Biochemist: The target is glycerol-3-phosphate cytidylyltransferase from Pseudomonadota: MTRVLVDMSLTLFHHGHVRLLKKAAELGHVTVALTIDEEIKRVKGFVPPLKFEQRKEIALSIRYVDEVIPCNWLIDESFLDLHKIDLLVHGEDYENSVPDHRTVIFPRTEGISSSLLRNDVFN

The starting nanobody, numbered sequentially, is: QLQLVESGGGLVQAGGSLRLSCTASGSTYTAGWFRQGPGKEREFVASISSSGDITYYVDSVKGRFTISRDNAKNTLYLQMNSLKSEDTAVYYCAATAIVSGRMQIHWGKGTRVTVSS

Co-folded model of the target and the binder:
């Protein structure tokens, strides 16, 4: 069975995440690579309100998710190899260091993002 | 720095068994074994989740090799049974760990396994 990795931070969970994970599950076994707290702070400049272990508990509750592992912000091919992943799955405009032949890109759900939701809540 | 030290390699006759060990200087997350045969690219052999509950194997070793770990000893194992000449390689331990706030893959120096006919 094909093994796919979906990398995400899940700082603010929304239905766009669910849709992406559902599409990934159609390809095979789904592992979520969940961004560690230190990487979120480094890249986005804020401390996540829910720490890694809480975000992991949430991710494992999603019916399309088979496994959750910690990761850096940027995924590379060595990370896929160690975890025996065939394909990295992500939405448009996501960065990685994985060759194109090992990636699958799905369109984002329009009008939704964690950044947009955070701005609405805090403003 | 995380250090990974492999042991247990050697010469064994086909059909025999070996047990490889890899001791880490600290805690690790996903860990695994890779191997590089003569004149070949390094290939995945097996991996194990940080809890030890989830394992993966390359098809050519399924049913013959068993990966395990003892987190209290920071040690990873590979039990290799029914060895074949095709299993001859240098076996490398690999593991992920967080060092200075970054997740990195660390590699051991390798241990040689030679399977004779």
């Amino acid at each position: 069975m094909t093994r796919v990795l979906v990398d995400m931070s899940l700082t603010l969970f929304h239905h766009g995440h669910v849709r992406l994970l559902k599409k990934a599950a159609e390809l095979g076994h789904v592992t979520v690579a969940l961004t560690i707290d230190e990487e979120i702070k480094r890249v986005k400049g804020f401390v996540p309100p829910l720490k890694f272990e809480q975000r992991k508990e949430i991710a494992l509750s999603i019916r399309y998710v088979d496994e959750v592992i910690p990761c850096n912000w940027l995924i590379d091919e060595s990370f896929l190899d160690l975890h025996k992943i065939d394909l990295l799955v992500h939405g448009e405009d996501y960065e990685n260091s994985v060759p194109d032949h090992r990636t699958v890109i799905f369109p984002r759900t329009e009008g939704i993002s964690s950044s947009l939701l955070r701005n609405d809540v805090f403003n | 720095q995380l250090q990974l030290v492999e042991s247990g390699g050697g010469l064994v006759q086909a059909g025999g068994s070996l047990r490889l060990s890899c001791t880490a200087s600290g805690s690790t997350y996903t860990a695994g074994w890779f191997r590089q045969g003569p004149g070949k690219e390094r290939e995945f052999v097996a991996s194990i989740s940080s809890s030890g509950d989830i394992t993966y194997y390359v098809d050519s070793v399924k049913g013959r090799f068993t990966i395990s770990r003892d987190n209290a000893k920071n040690t990873l194992y590979l039990q290799m049974n029914s060895l074949k000449s095709e299993d001859t390689a240098v076996y490398y331990c690999a593991a992920t760990a967080i060092v200075s706030g970054r997740m990195q893959i660390h590699w051991g120096k390798g241990t040689r396994v030679t399977v004779s006919s």

Structural biologist: Nothing here is measured; the structures and all effects on binding are a model's predictions.

Biochemist: What does Ala94→Asp do to the nanobody?

Structural biologist: It is predicted to be very damaging. Ala94 only grazes the target's Leu82, and the mutant has no reliable binding pose. A charged carboxylate probably sits poorly so near that hydrophobic side chain.

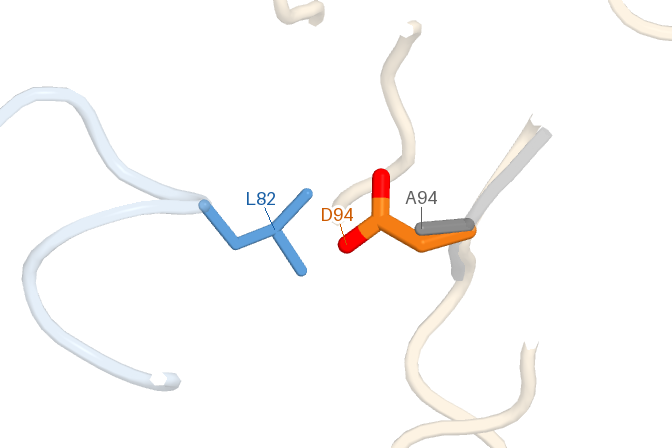
Ala94→Asp, laid onto the earlier pose beside target Leu82, with the old side chain gray, the new one orange and the target blue. Here and below, any dashes link polar atoms that lie close in one sampled model; only those that persist from model to model count as bonds in the text.

Biochemist: And Met103→Glu?

Structural biologist: Predicted affinity decreases. Met103 rests against the target's Pro70, and its backbone hydrogen-bonds to target Asn72. With glutamate the placement becomes uncertain, perhaps because a charged tip is a poor partner for the nonpolar proline ring.

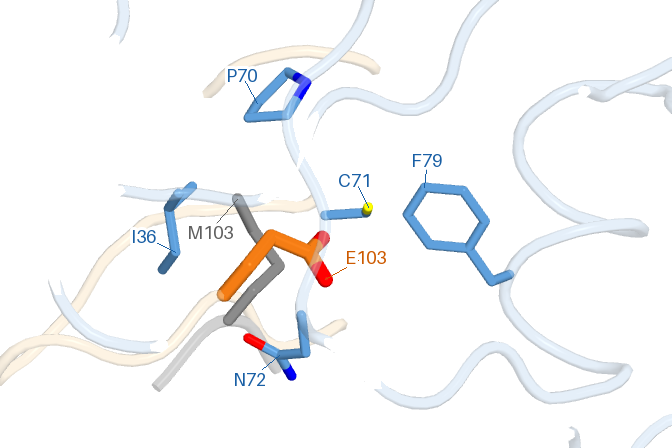
Met103→Glu with target Ile36, Pro70, Cys71, Asn72 and Phe79.

Biochemist: How does Gly101→Thr fare?

Structural biologist: It ranks far worse. Gly101 just brushes the target's Ile36 and Glu38, and threonine leaves no convincing complex. The loop may need glycine's backbone freedom, or lack room for a branched side chain.

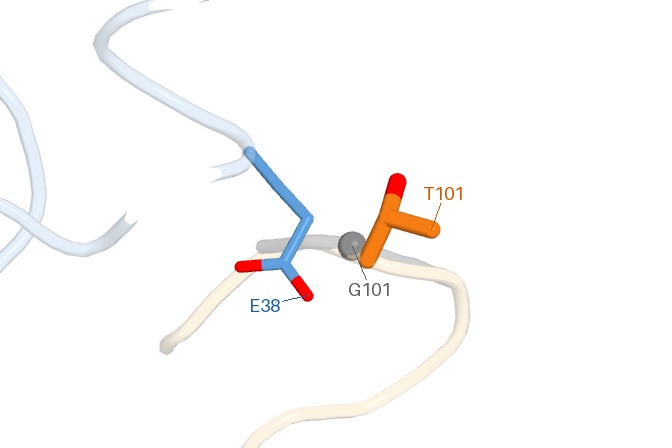
Gly101→Thr beside target Glu38.

Biochemist: What about Ser49→Ile?

Structural biologist: It is predicted to be tolerated, without gain, so serine stays. Ser49 lightly touches the target's Glu67, whereas isoleucine finds no consistent partner. Elsewhere, binder Phe44 gains contact with target Leu82 while binder Ile54 loses Glu67, changes that may offset each other.

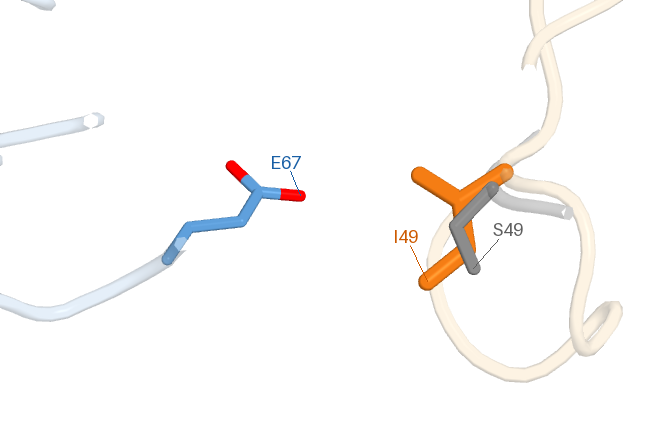
Ser49→Ile near target Glu67.

Biochemist: What happens with Tyr56→Asp?

Structural biologist: Predicted affinity decreases sharply. Tyr56 hydrogen-bonds to the target's Arg3 and lies against both Arg3 and Lys84. Aspartate might seem suited to those positive neighbours, yet the mutant cannot be placed reliably. The ring's reach and broad surface probably matter more than complementary charge.

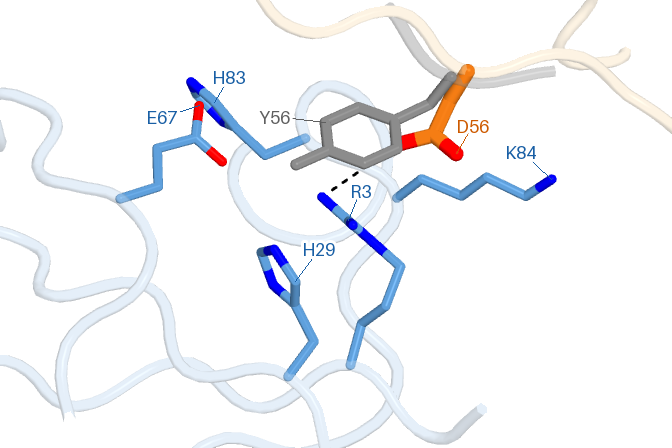
Tyr56→Asp among target Arg3, His29, Glu67, His83 and Lys84.

Biochemist: And Tyr29→Arg?

Structural biologist: This mutant ranks much worse. Tyr29 leans on the target's Pro70, and with arginine no dependable pose emerges. Aromatic rings pair well with proline, and a flexible, charged chain presumably cannot offer the same face.

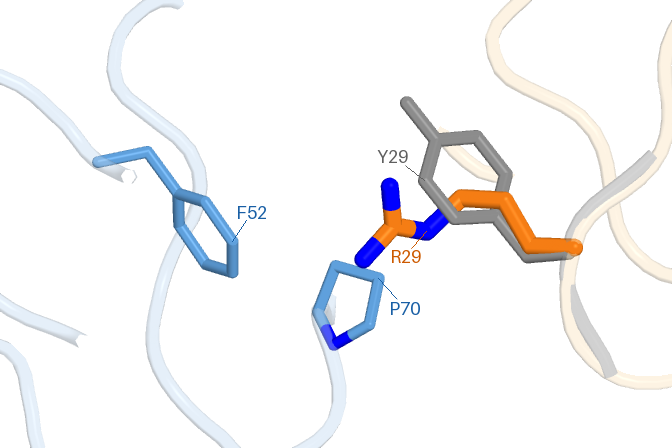
Tyr29→Arg, laid onto the earlier pose, with target Phe52 and Pro70.

Biochemist: How about Met103→His?

Structural biologist: It is predicted to be severely damaging. Methionine's contact with target Pro70 gives way to an uncertain complex. Histidine and glutamate could both, in principle, keep the backbone bond to target Asn72, so I infer that the pliable, nonpolar side chain is what counts.

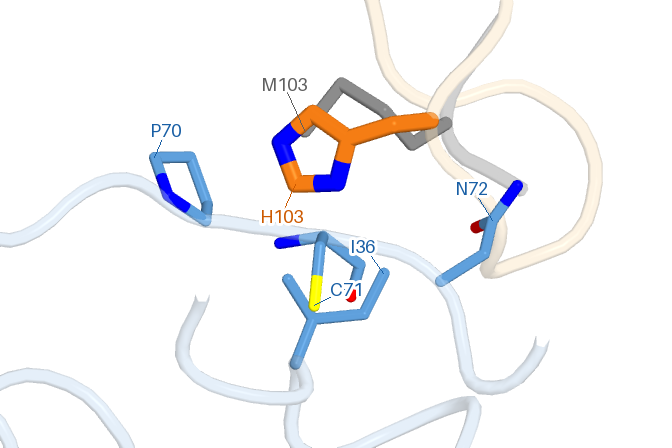
Met103→His, laid onto the earlier pose, with target Ile36, Pro70, Cys71 and Asn72.

Biochemist: What does Ile54→Val do?

Structural biologist: It ranks worse, so the starting design remains the current lead. Ile54 sits against the target's Glu67. Valine is one carbon shorter and may reach it less well, though the mutant's pose is too doubtful to confirm that.

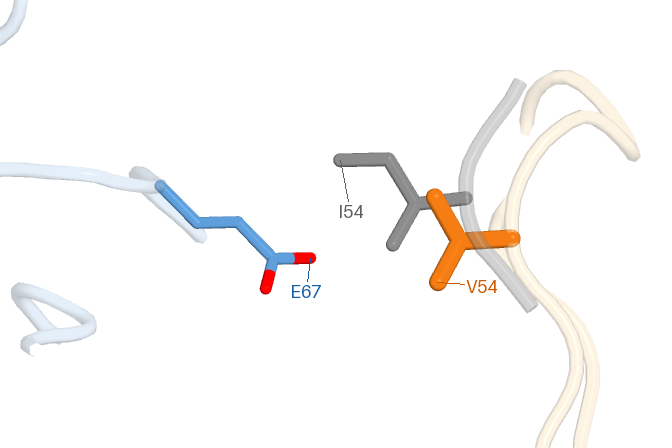
Ile54→Val beside target Glu67.

Biochemist: And Ile54→Arg?

Structural biologist: Predicted affinity increases, and this becomes the current lead. Arginine keeps the contact with target Glu67 and adds a hydrogen bond to the backbone of target Asp66, although binder Thr96 eases away from target Leu82. A hydrogen-bond donor seems to suit this acidic patch better than a hydrocarbon.

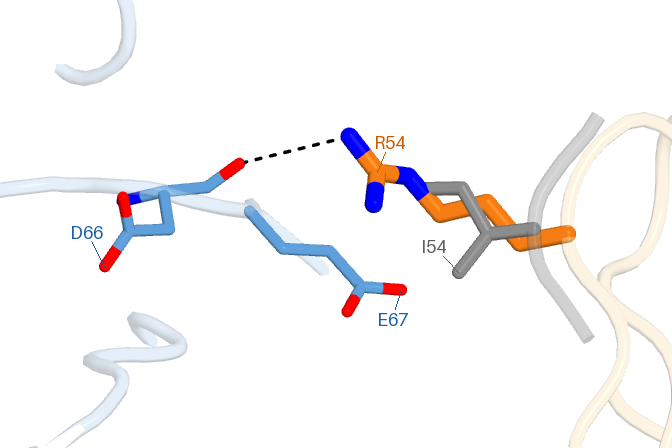
Ile54→Arg with target Asp66 and Glu67.

Biochemist: On that background, what about Ser47→Gly?

Structural biologist: The mutation is predicted to be highly damaging. Ser47 nestles against the target's Leu82 and hydrogen-bonds to its backbone. Glycine yields no trustworthy pose, which suggests that the small hydroxyl acts as an anchor.

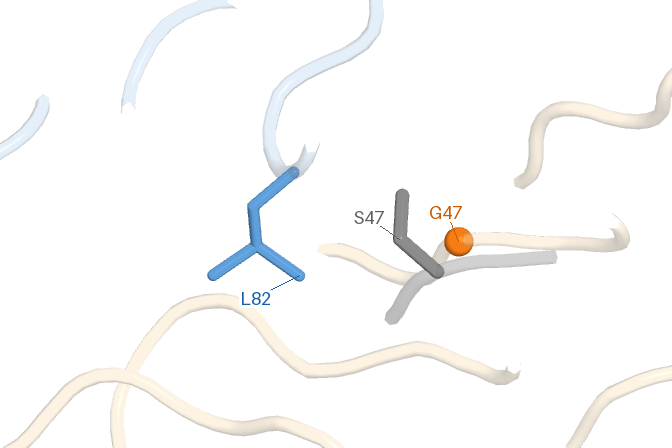
Ser47→Gly beside target Leu82.

Biochemist: How does Ile105→Ser compare?

Structural biologist: It ranks far worse than the current lead. Ile105 covers Ser78, Phe79 and Leu82 on a target helix. With serine the binding arrangement is unresolved, probably because a small polar group cannot cover that largely hydrophobic surface.

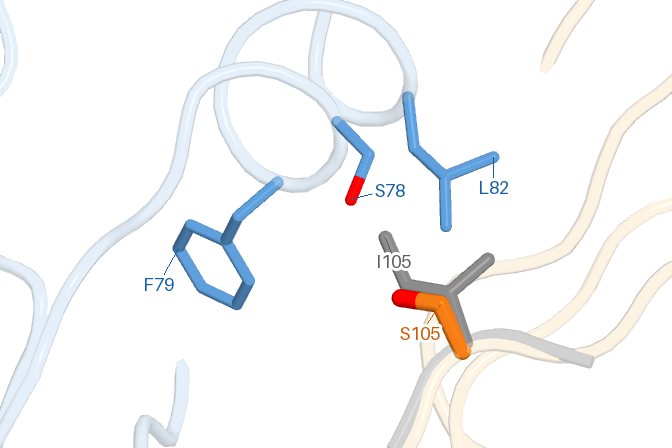
Ile105→Ser with target Ser78, Phe79 and Leu82.

Biochemist: What happens with Thr30→Val?

Structural biologist: Predicted affinity decreases. Valine has nearly the same shape and still contacts the target's Leu82 and His83, but threonine's hydrogen bond to His83 is gone. That points to the hydroxyl as the useful feature.

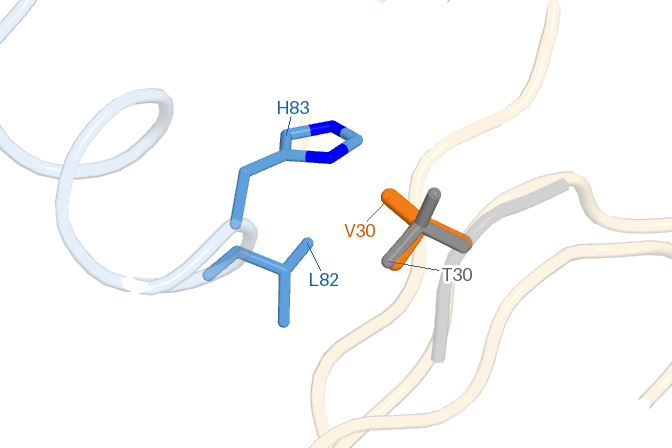
Thr30→Val against target Leu82 and His83.

Biochemist: And Thr96→Leu?

Structural biologist: It is predicted to be strongly advantageous and joins Arg54 in the current lead. Threonine only skims the target's Leu82 and His83, whereas leucine settles against target Phe79, plausibly a better hydrophobic fit. Binder Ile105 gives up its own contact with Phe79, and binder Arg54 gains a salt bridge to target Glu67.

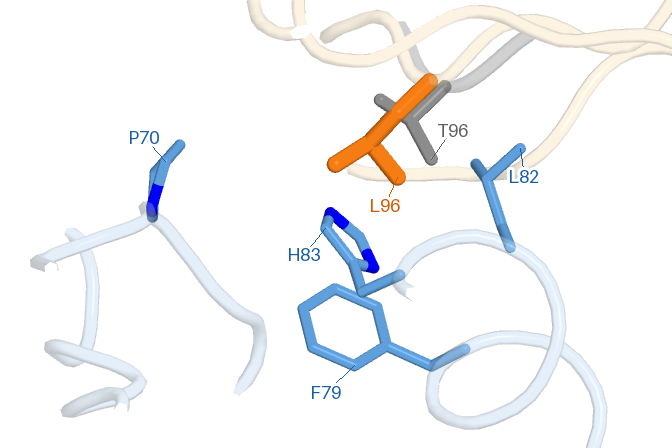
Thr96→Leu with target Pro70, Phe79, Leu82 and His83.

Biochemist: What does Ile98→Leu do?

Structural biologist: The mutant ranks better, so Leu98 is carried forward too. Isoleucine presses on the target's Ile36, while leucine makes only glancing contact with Ile36 and Glu38. The contacts do not explain this gain.

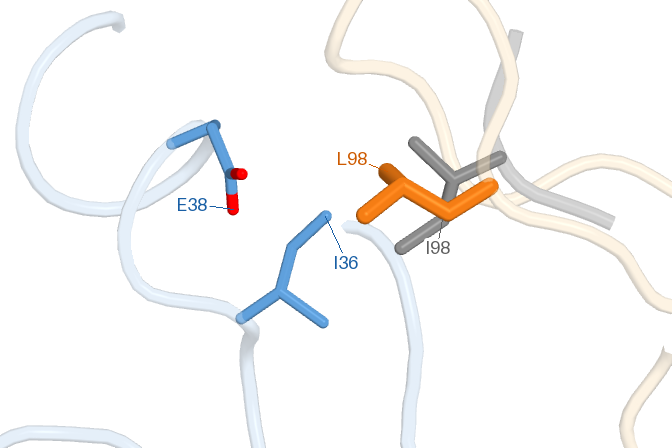
Ile98→Leu near target Ile36 and Glu38.

Biochemist: How about Arg54→Asn?

Structural biologist: Predicted affinity is essentially unchanged, and arginine stays. Asparagine only brushes target Glu67, losing the salt bridge and the bond to the backbone of target Asp66; binder Tyr56 also loses its hydrogen bond to target Arg3. Those bonds therefore look dispensable here, and polarity at position 54 may matter more than charge.

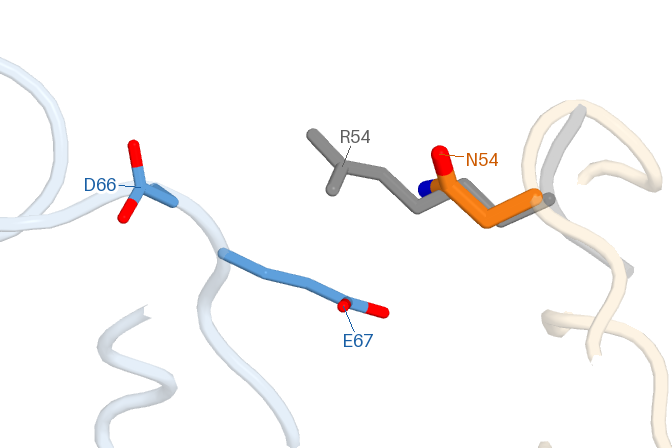
Arg54→Asn with target Asp66 and Glu67.

Biochemist: What is the effect of Ser47→Glu?

Structural biologist: Predicted affinity decreases steeply. Where serine bonds to the backbone of target Leu82, glutamate gives no credible complex. It is larger and, when charged, cannot donate a hydrogen bond from its side chain; either could be responsible.

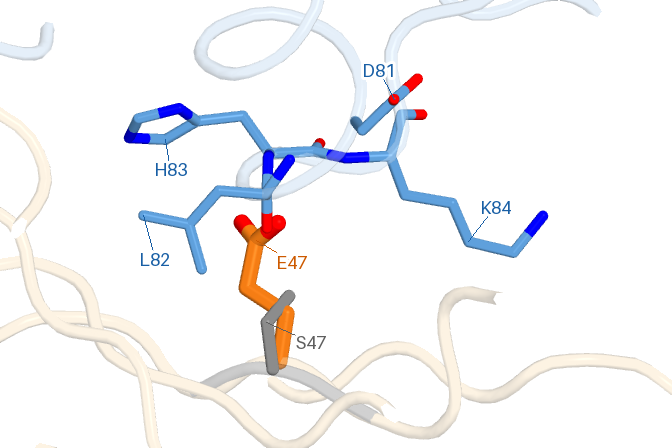
Ser47→Glu, laid onto the earlier pose, with target Asp81, Leu82, His83 and Lys84.

Biochemist: And Ser47→Asp?

Structural biologist: It also ranks far worse. Aspartate loses serine's hold on target Leu82 and finds no lasting replacement. The nanobody shifts, and its Tyr56 loses hydrogen bonds to the target's Arg3 and Glu67. Glycine, glutamate and aspartate all lack serine's hydroxyl, a likely common cause.

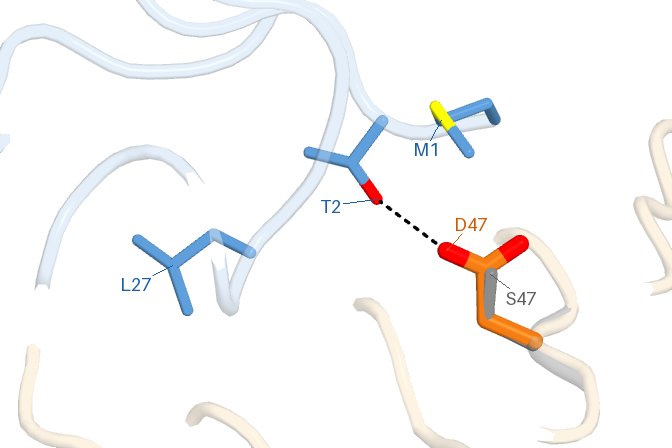
Ser47→Asp, with the old binder laid onto the new pose, near target Met1, Thr2 and Leu27.

Biochemist: What about Ser49→Asn?

Structural biologist: It is predicted to be tolerated, ranking about level, and the current lead is kept. Both residues merely graze target Glu67, though in the mutant binder Ser47 no longer fits closely against target Leu82. As with isoleucine, position 49 appears to contribute little.

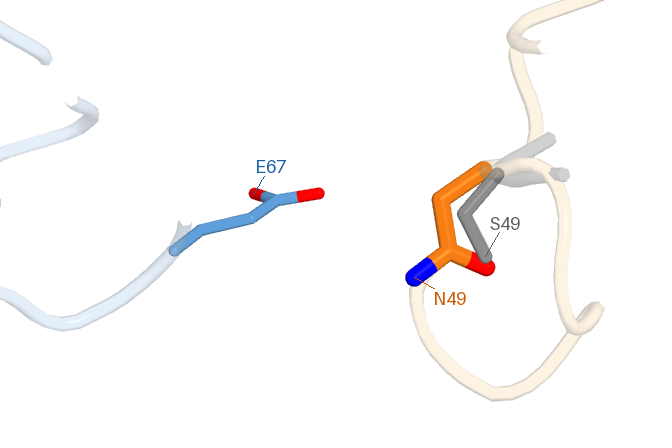
Ser49→Asn near target Glu67.

Biochemist: Which design ranks best overall?

Structural biologist: The Ile54→Arg/Thr96→Leu/Ile98→Leu mutant, which ranks far better than the start and has a confidently predicted interface. Its sequence is: QLQLVESGGGLVQAGGSLRLSCTASGSTYTAGWFRQGPGKEREFVASISSSGDRTYYVDSVKGRFTISRDNAKNTLYLQMNSLKSEDTAVYYCAALALVSGRMQIHWGKGTRVTVSS

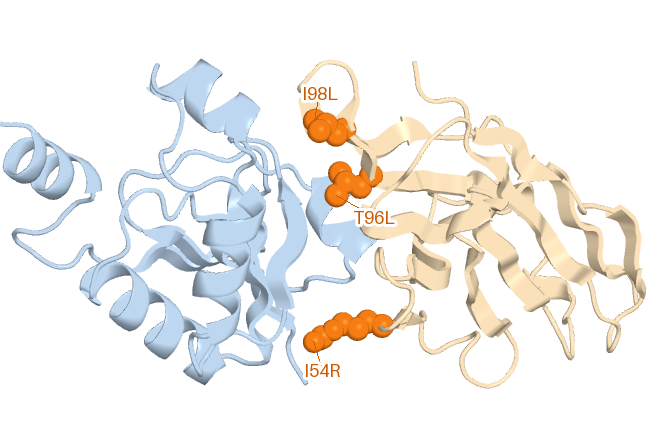
The final complex, with the target pale blue, the binder pale orange and the side chains that differ from the start as orange spheres.

Biochemist: So what does this target want from a binder?

Structural biologist: The predictions favor hydrophobic cover for the target helix bearing Phe79 and Leu82, supplied by the binder's Leu96 and Ile105, with Phe34 alongside. They also favor small hydroxyl residues there: binder Ser47 for the backbone of target Leu82, and Thr30 for target His83. Around target Pro70, they prefer the binder's aromatic Tyr29 and flexible, nonpolar Met103, while binder Tyr56 spans target Arg3 and Lys84.

Binder position 54 does best with a polar residue, arginine or asparagine, facing the acidic patch. Leucine is preferred to isoleucine at 98, glycine is best kept at 101, and 49 is permissive. The changes to avoid in the binder are acids at 47, 56 or 94, charged or polar replacements at 29, 103 or 105, and loss of the hydroxyl at 30 or 47.